Target, the HicB-like antitoxin domain-containing protein of a Companilactobacillus toxin-antitoxin system: MKAVYPIIMRNCKRNYYPYFIDIPDFDISLHAEDPYSGMQAARHRIVDEIDMLAENGKNIPRSNYIIPTSYQADIITLVDVDTNEFYNEKFEHENERHLSYN

Starting minibinder, 93 residues: SDEDPSEVIRRVAEEKAEDAELLESRESGDLRYEIYRLEEDGKRYILVILENLRTGRTLIILLGPEDESDEEMYRKARRFVRRFAGELDLEED

Here is the predicted structure of the unmutated complex.
């Protein structure tokens, strides 16, 4: 499954994982060291959430291409995900994906 | 229906850029990037569009809203291009 979702990043100006990342279509948030690692973490978190929703027979949010300029933010971007890439990687390796969130 | 995400992101970027002022456009190796100044609802933003020319993968980044000078906003955008080239699986020289 391929999809696109906006993410919103704000620098909270703290020493530990200073970037707050909001993923509004999934009602998820996480913290990251920097915007680059934040985007990677957001992609992994979205894929894991999609897999969980599918396993539980729940609706998966459709792709959202709207850039939400009404948010208080420092960075707004669109992330692309492909659950088939991560799904194949999971079956080829028994190693778990590691998501960083707190 | 199942459009390629990179093509959709590029189209969204082009639509945002229609009302934006181009500040810089550069192509270096497999990377093309454009930096725009964008105003929306009375707020100022910097729009950065990066494309991997080999794969067509596109990244759109909106910085702001900003009250900083144009020079400061532009410098911030240039730093973003350097940091996000790796997100597009681009070689760095």

The site centres on the target strand running from Asp74 to Val81. Binder strand 4 pairs with it, through main-chain hydrogen bonds from Leu62 and Gly64 to target Ile76 and Asp74. On one side, binder helix 1 covers target Lys2, Val4, Tyr65, Ile67 and Leu78, with target Thr69 in a nearby loop. On the other, binder helix 2 meets a target helix bearing Pro35, Tyr36, Met39 and Arg43, preceded by Asp34.

All structures and all effects on binding described here are computational predictions, not measurements. Every replacement is in the binder, and each mutant is built on and compared with the reference, the best design so far.

Once I60T and L62M are adopted, the binder is predicted to hold the target more loosely. Both positions lie on strand 4 and keep their main-chain hydrogen bonds. Thr60 still touches target Leu78 but loses Ile67, which Met62 now reaches in addition to Ile76. A small polar side chain may suit this hydrophobic patch poorly, although the two effects cannot be separated.

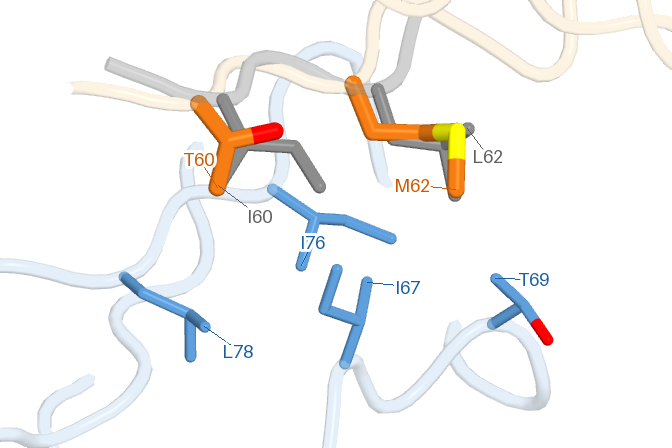
I60T and L62M near target Ile67, Ile76 and Leu78, with old side chains in gray, new ones in orange and target residues in blue. The close-ups each come from a single predicted structure, whose polar contacts are dashed; a bond that most other predictions lack is treated as absent in the text.

With P5L and I60M, the binder likely ranks below the reference. Leu5, in helix 1, adds target Asp80 to the proline's contacts with Lys2 and Val4, and Met60 keeps the isoleucine's partners. Binder Val12 gains target Tyr65 while binder Ile9 loses target Leu78, so helix 1 may be seated less well.

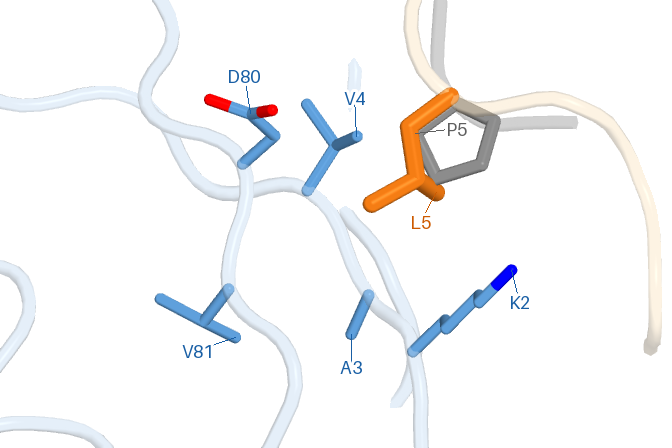
P5L beside target Lys2, Val4 and Asp80.

According to the structural model, L59M with L63P greatly decreases binding. Met59 rests on target Met39 as the leucine does, and position 63 has little target contact in either form. Proline, however, lacks an amide hydrogen and fits strands poorly. Distortion of strand 4 would explain why binder Ile60 and Leu62 lose their packing against target Leu78 and Ile76, respectively.

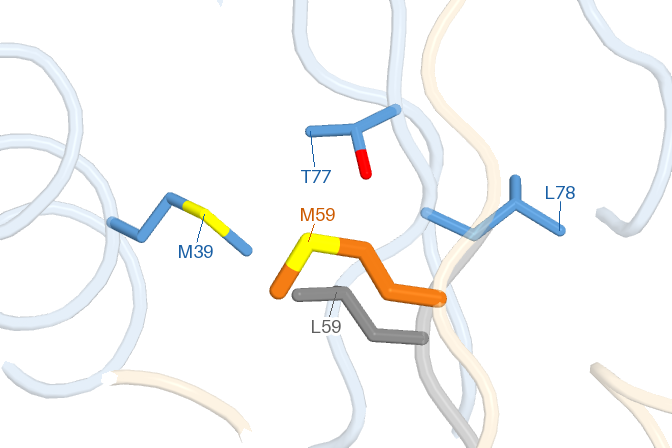
L59M beside target Met39, Thr77 and Leu78.

When R83M and E87F are introduced, the modelled complex is about as tight as before. These helix 2 replacements remove the salt bridges to target Asp34 and Arg43. Instead, Met83 lies against target Pro35 and Tyr36, and Phe87 against Tyr36, Met39, Gln40 and Arg43. The added packing may offset the lost charge pairs.

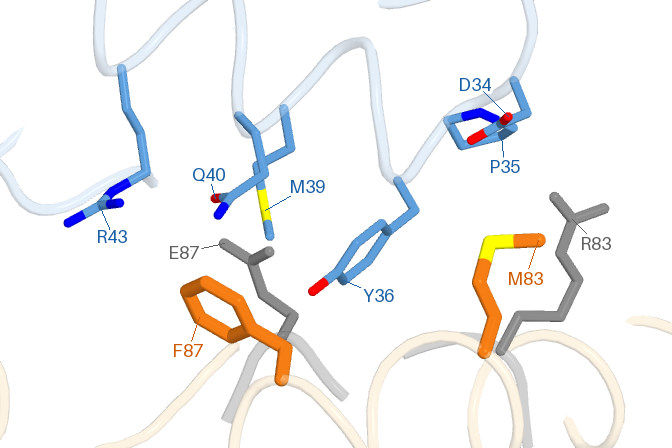
R83M and E87F with target Asp34, Pro35, Tyr36, Met39, Gln40 and Arg43.

Predicted affinity following E40I and F80T is roughly maintained. Ile40, on strand 2, packs against target Thr69, which the glutamate only grazes. Thr80, in helix 2, gives up the phenylalanine's contacts with target Pro35 and Ile75, and binder Ile60 loses target Ile67 and Leu78. Either these losses matter little or the new contact compensates.

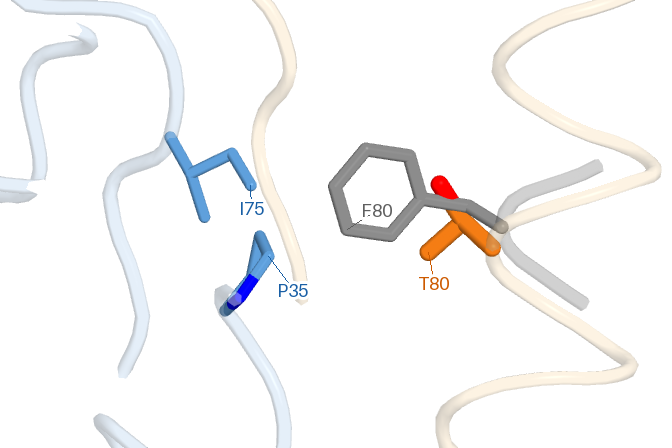
F80T near target Pro35 and Ile75.

The combination of E40L and L59Q is expected to strengthen the complex. Leu40 packs against target Thr69, and binder Asp41 and Lys43 form hydrogen bonds to that residue, replacing one from binder Tyr45. Gln59 retains the contact with target Met39, while its amide bonds to target Arg43, Thr77 and the Leu78 main chain, which leucine cannot do. Either change could account for the gain, which comes despite reduced packing on target Ile67. This mutant becomes the reference.

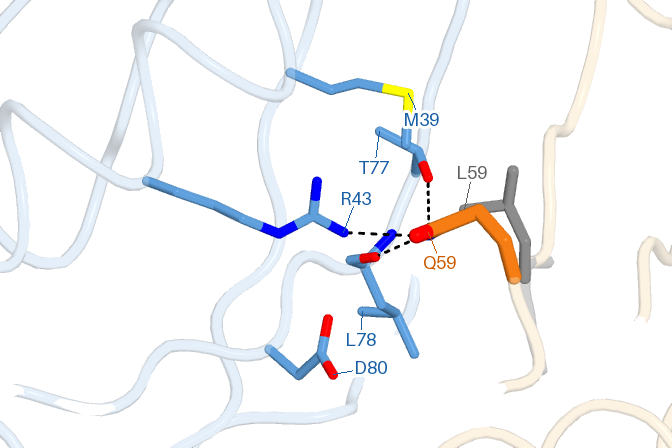
L59Q among target Met39, Arg43, Thr77, Leu78 and Asp80.

With L40V and L62V in place, the binder is predicted to bind more loosely. The shorter Val40 scarcely reaches target Thr69, and binder Asp41 loses its hydrogen bond there, though Tyr45 regains its own. Val62 preserves the strand pairing and touches target Ile67 as well as Ile76, so the visible loss lies mainly around position 40.

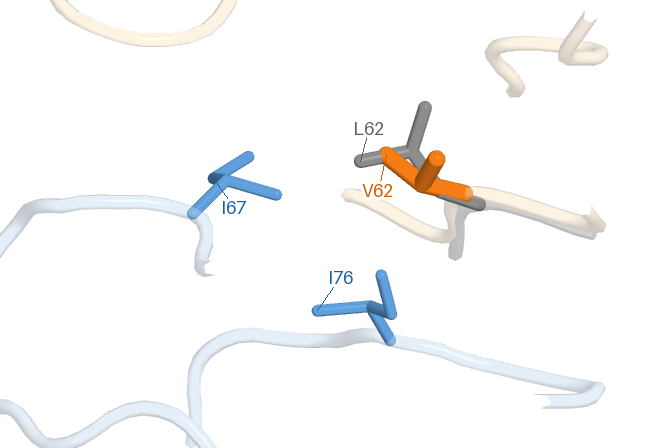
L62V beside target Ile67 and Ile76.

Carrying L40N and L62K, the binder likely ranks below the reference. Asn40 makes little contact with target Thr69, and Lys62 keeps its main-chain bond to target Ile76 but no longer packs against it. The binder shifts, and its Asp41 and Lys43 lose their bonds to target Thr69. Polar side chains appear to be poor substitutes for this pair of leucines.

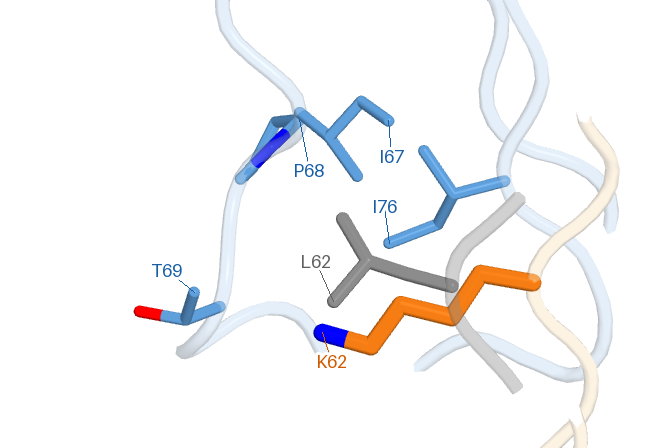
L62K with target Ile67, Pro68, Thr69 and Ile76.

In the model, I60V with L62A sharply decreases binding. Val60 keeps the isoleucine's contacts and adds a main-chain bond with target Leu78. Ala62 stays paired with target Ile76 but is too short to pack against it. Shrinking both side chains plausibly leaves this face of strand 4 underfilled, even with its hydrogen bonds intact.

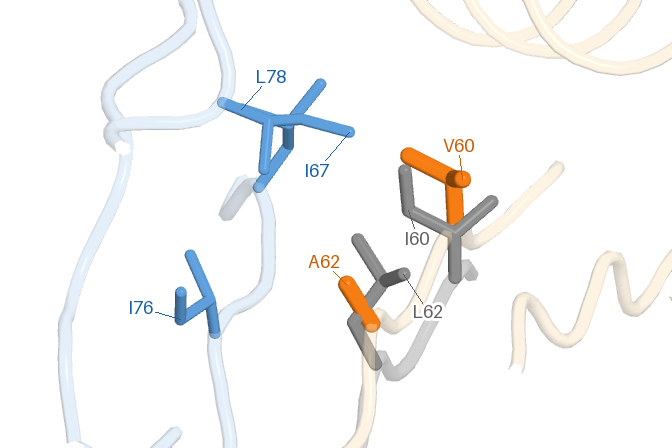
I60V and L62A facing target Ile67, Ile76 and Leu78.

When Q59I and I60V are introduced, the predicted complex is weaker. Val60 again keeps its contacts with target Thr77 and Leu78. Ile59 cannot reproduce the glutamine's hydrogen bonds to target Arg43, Thr77 and Leu78, and it only brushes Met39. The contacts thus point to position 59 as the likelier cause.

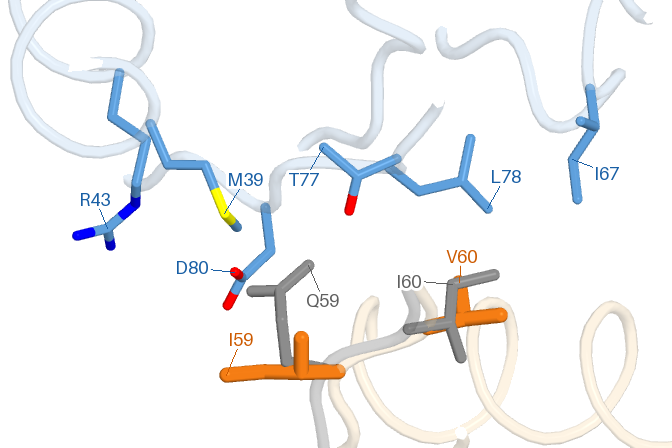
Q59I and I60V with target Met39, Arg43, Ile67, Thr77, Leu78 and Asp80.

Computed affinity after P5V and I60L is essentially unchanged. Val5 covers target Lys2, Ala3, Val4 and Asp80, just as the proline does. Leu60 holds the main-chain bond to target Thr77 but loses Leu78, and binder Gln59 releases target Arg43. Neither contact seems essential in this setting.

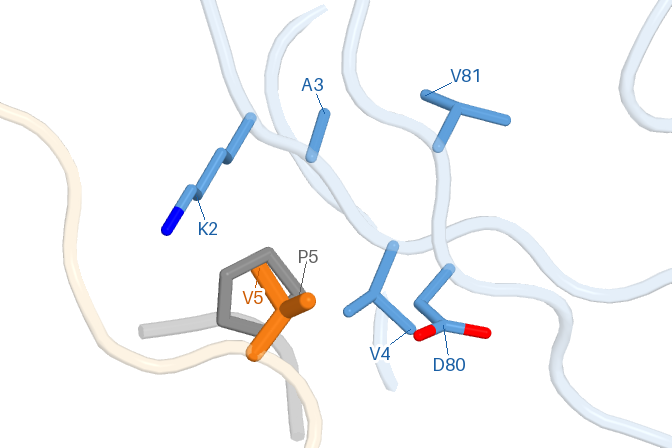
P5V beside target Lys2, Ala3, Val4 and Asp80.

L40A together with R83N is expected to weaken the complex. Ala40 still touches target Thr69, albeit with less surface. Asn83 loses both the arginine's salt bridge to target Asp34 and its packing on Tyr36. The earlier mutant containing Met83 lacks that bridge at no net cost, so any penalty here may reflect losing it with no packing in return.

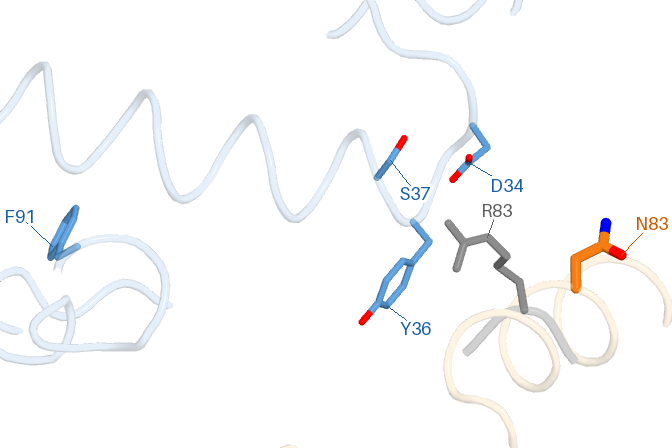
R83N near target Asp34 and Tyr36.

Once R57H and I60L are adopted, the binder is predicted to bind much as before. Arg57, on strand 4, forms a salt bridge with target Asp80 but sits near the like charge of target Arg43. His57 exchanges both interactions for a hydrogen bond to Asp80, perhaps an even trade. Leu60 again loses target Leu78 without evident harm.

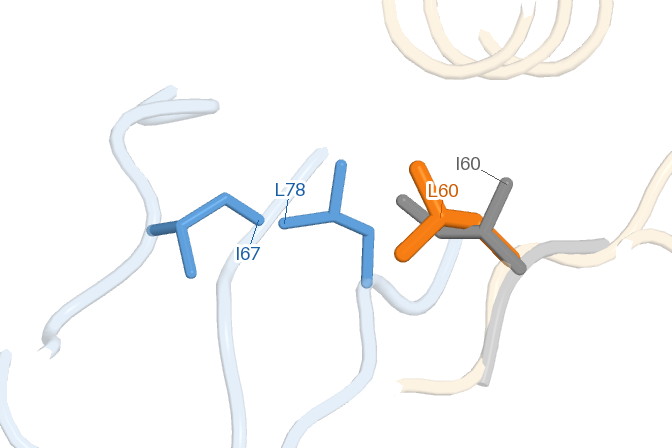
I60L beside target Ile67 and Leu78.

With I60V and E87K, the binder likely ranks above the reference. Val60 retains its contacts with target Thr77 and Leu78. Glu87 in the reference only packs against target Tyr36, whereas Lys87 also forms a salt bridge with target Asp34, and binder Leu88 now touches Tyr36. The gain survives the loss of binder Gln59's bond to target Arg43 and binder Leu62's packing on target Ile76. The charge reversal is the more plausible source, though it is not tested alone. Both replacements are carried into the new reference.

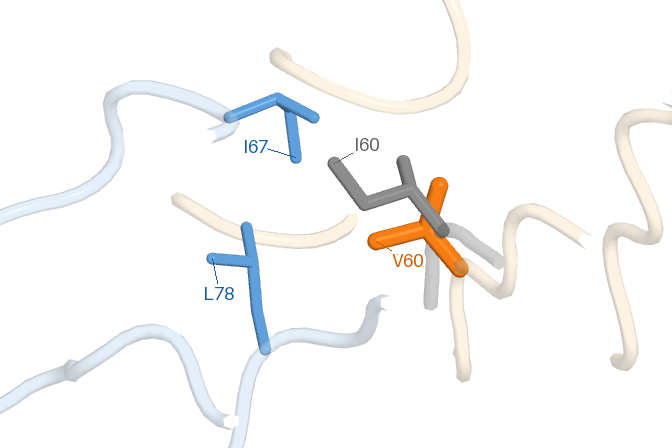
I60V beside target Ile67 and Leu78.

The model indicates that L31V with F84M decreases binding. Position 31, on strand 2, has no stable target contact with either side chain. Met84, in helix 2, still meets target Tyr36 and Met39, while binder Lys43 loses its bond to target Thr69. The contacts offer no clear explanation, but flexible methionine may fit less snugly than an aromatic ring.

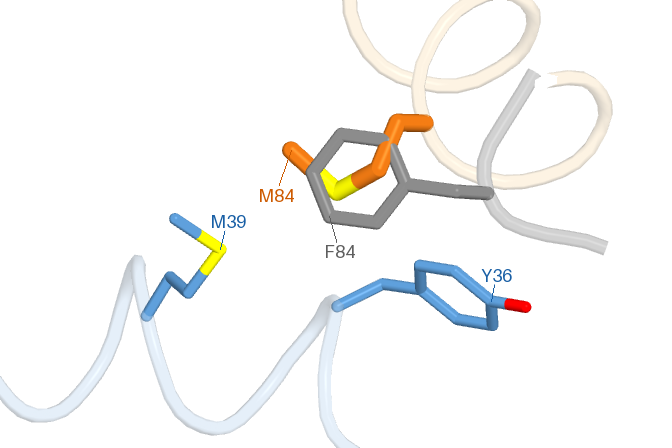
F84M against target Tyr36 and Met39.

When F84L and E91Q are introduced, the modelled complex is weaker. Leu84 keeps target Tyr36 but loses Met39, and loop position 91 makes no lasting target contact before or after. Together with the preceding mutant, this suggests that the phenylalanine ring fills this site better than an aliphatic side chain does.

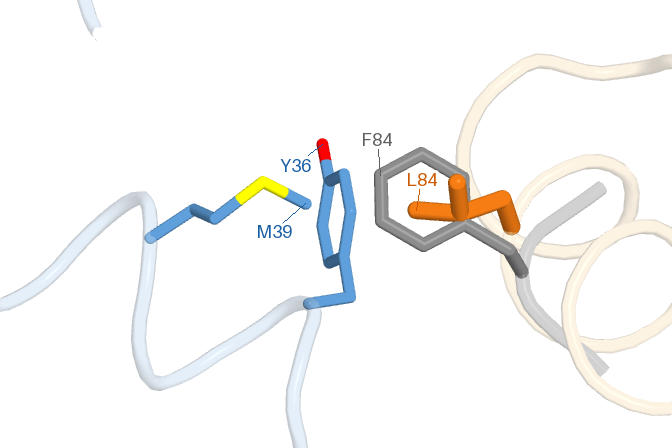
F84L against target Tyr36 and Met39.

Predicted affinity following K16V and R57H decreases. Position 16, in helix 1, only grazes target Ile67 with either residue. His57 replaces the salt bridge to target Asp80 with a hydrogen bond and packing. Since His57 is tolerated in an earlier background, suspicion falls on valine, a poor helix former, but the contacts do not settle the matter.

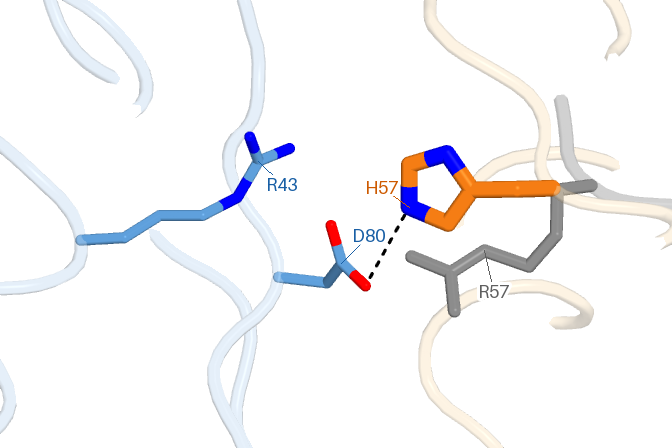
R57H near target Arg43 and Asp80.

P5W combined with I9N is expected to weaken the complex greatly. Bulky Trp5 keeps target Lys2, Ala3 and Asp80 but loses Val4. Asn9 largely abandons the isoleucine's packing on target Val4, Leu78 and Asp80, and binder Val60 also loses Leu78. The hydrophobic cluster beneath helix 1 appears to come apart, and renewed hydrogen bonds from binder Gln59 do not rescue it.

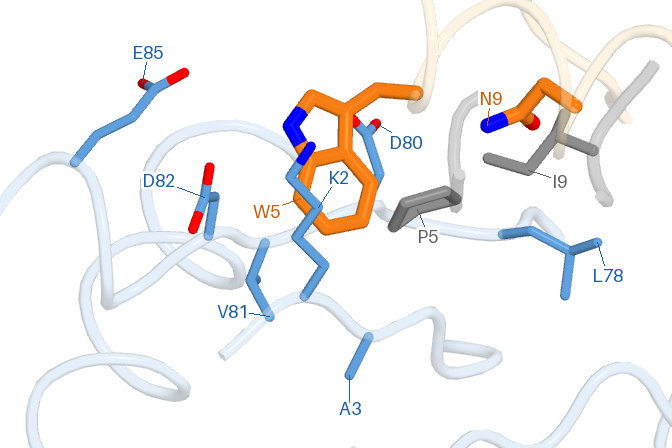
P5W and I9N near target Lys2, Ala3, Leu78 and Asp80.

With D4K and D93E in place, the binder is predicted to bind far more loosely, and the model cannot place it reliably on the target. In the reference, Asp4, in the loop before helix 1, forms a salt bridge with target Lys2, while Asp93 has no stable target contact. Lys4 would turn that attraction into repulsion. This seems a likelier cause than the conservative terminal replacement, but no dependable structure confirms it.

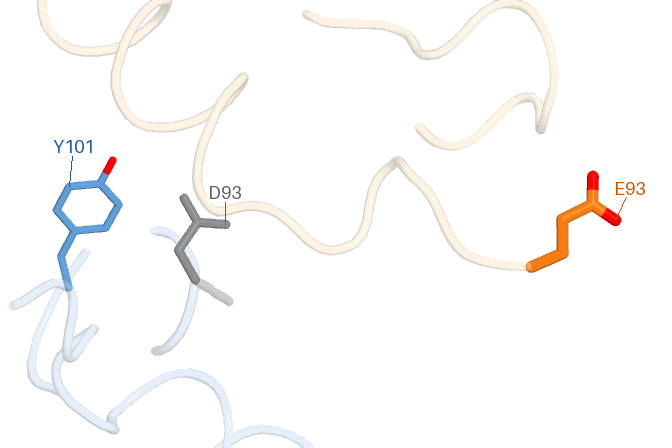
D93E and target Tyr101, with the mutant laid onto the pose of the reference.

The best design carries E40L, L59Q, I60V and E87K. It is predicted to bind better than the starting design, and its interface is modelled with confidence.

Its sequence is: SDEDPSEVIRRVAEEKAEDAELLESRESGDLRYEIYRLELDGKRYILVILENLRTGRTQVILLGPEDESDEEMYRKARRFVRRFAGKLDLEED

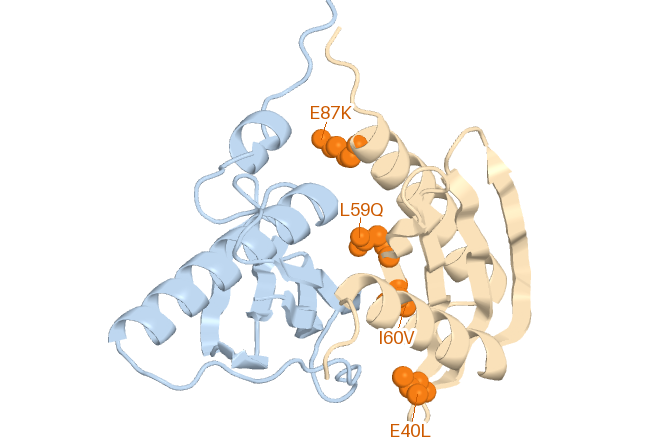
The whole final complex, with the target in pale blue, the binder in pale orange and side chains that differ from the start as orange spheres.

Because all replacements are made in pairs, preferences at single positions remain inferences. The predictions favor a binder whose strand 4 pairs with target Asp74 to Leu78, with valine, isoleucine or leucine at binder position 60 and leucine at 62. Helix 1 does best with compact nonpolar residues, proline or valine at 5 and isoleucine at 9, over target Val4 and Leu78. Binder Leu40 suits target Thr69, supported by hydrogen bonds from binder Asp41 and Lys43, and binder Phe84 suits target Tyr36 and Met39. At the edges, the predictions favor complementary charge, with binder Asp4 facing target Lys2 and binder Lys87 facing target Asp34. Glutamine is favored at binder position 59, although its hydrogen bonds do not persist in the best design.

The predictions disfavor proline within strand 4, alanine or lysine at 62, and short side chains at 40. They also argue against a bulky residue at 5 combined with a polar one at 9, loss of the aromatic ring at 84, and a positive charge opposite target Lys2.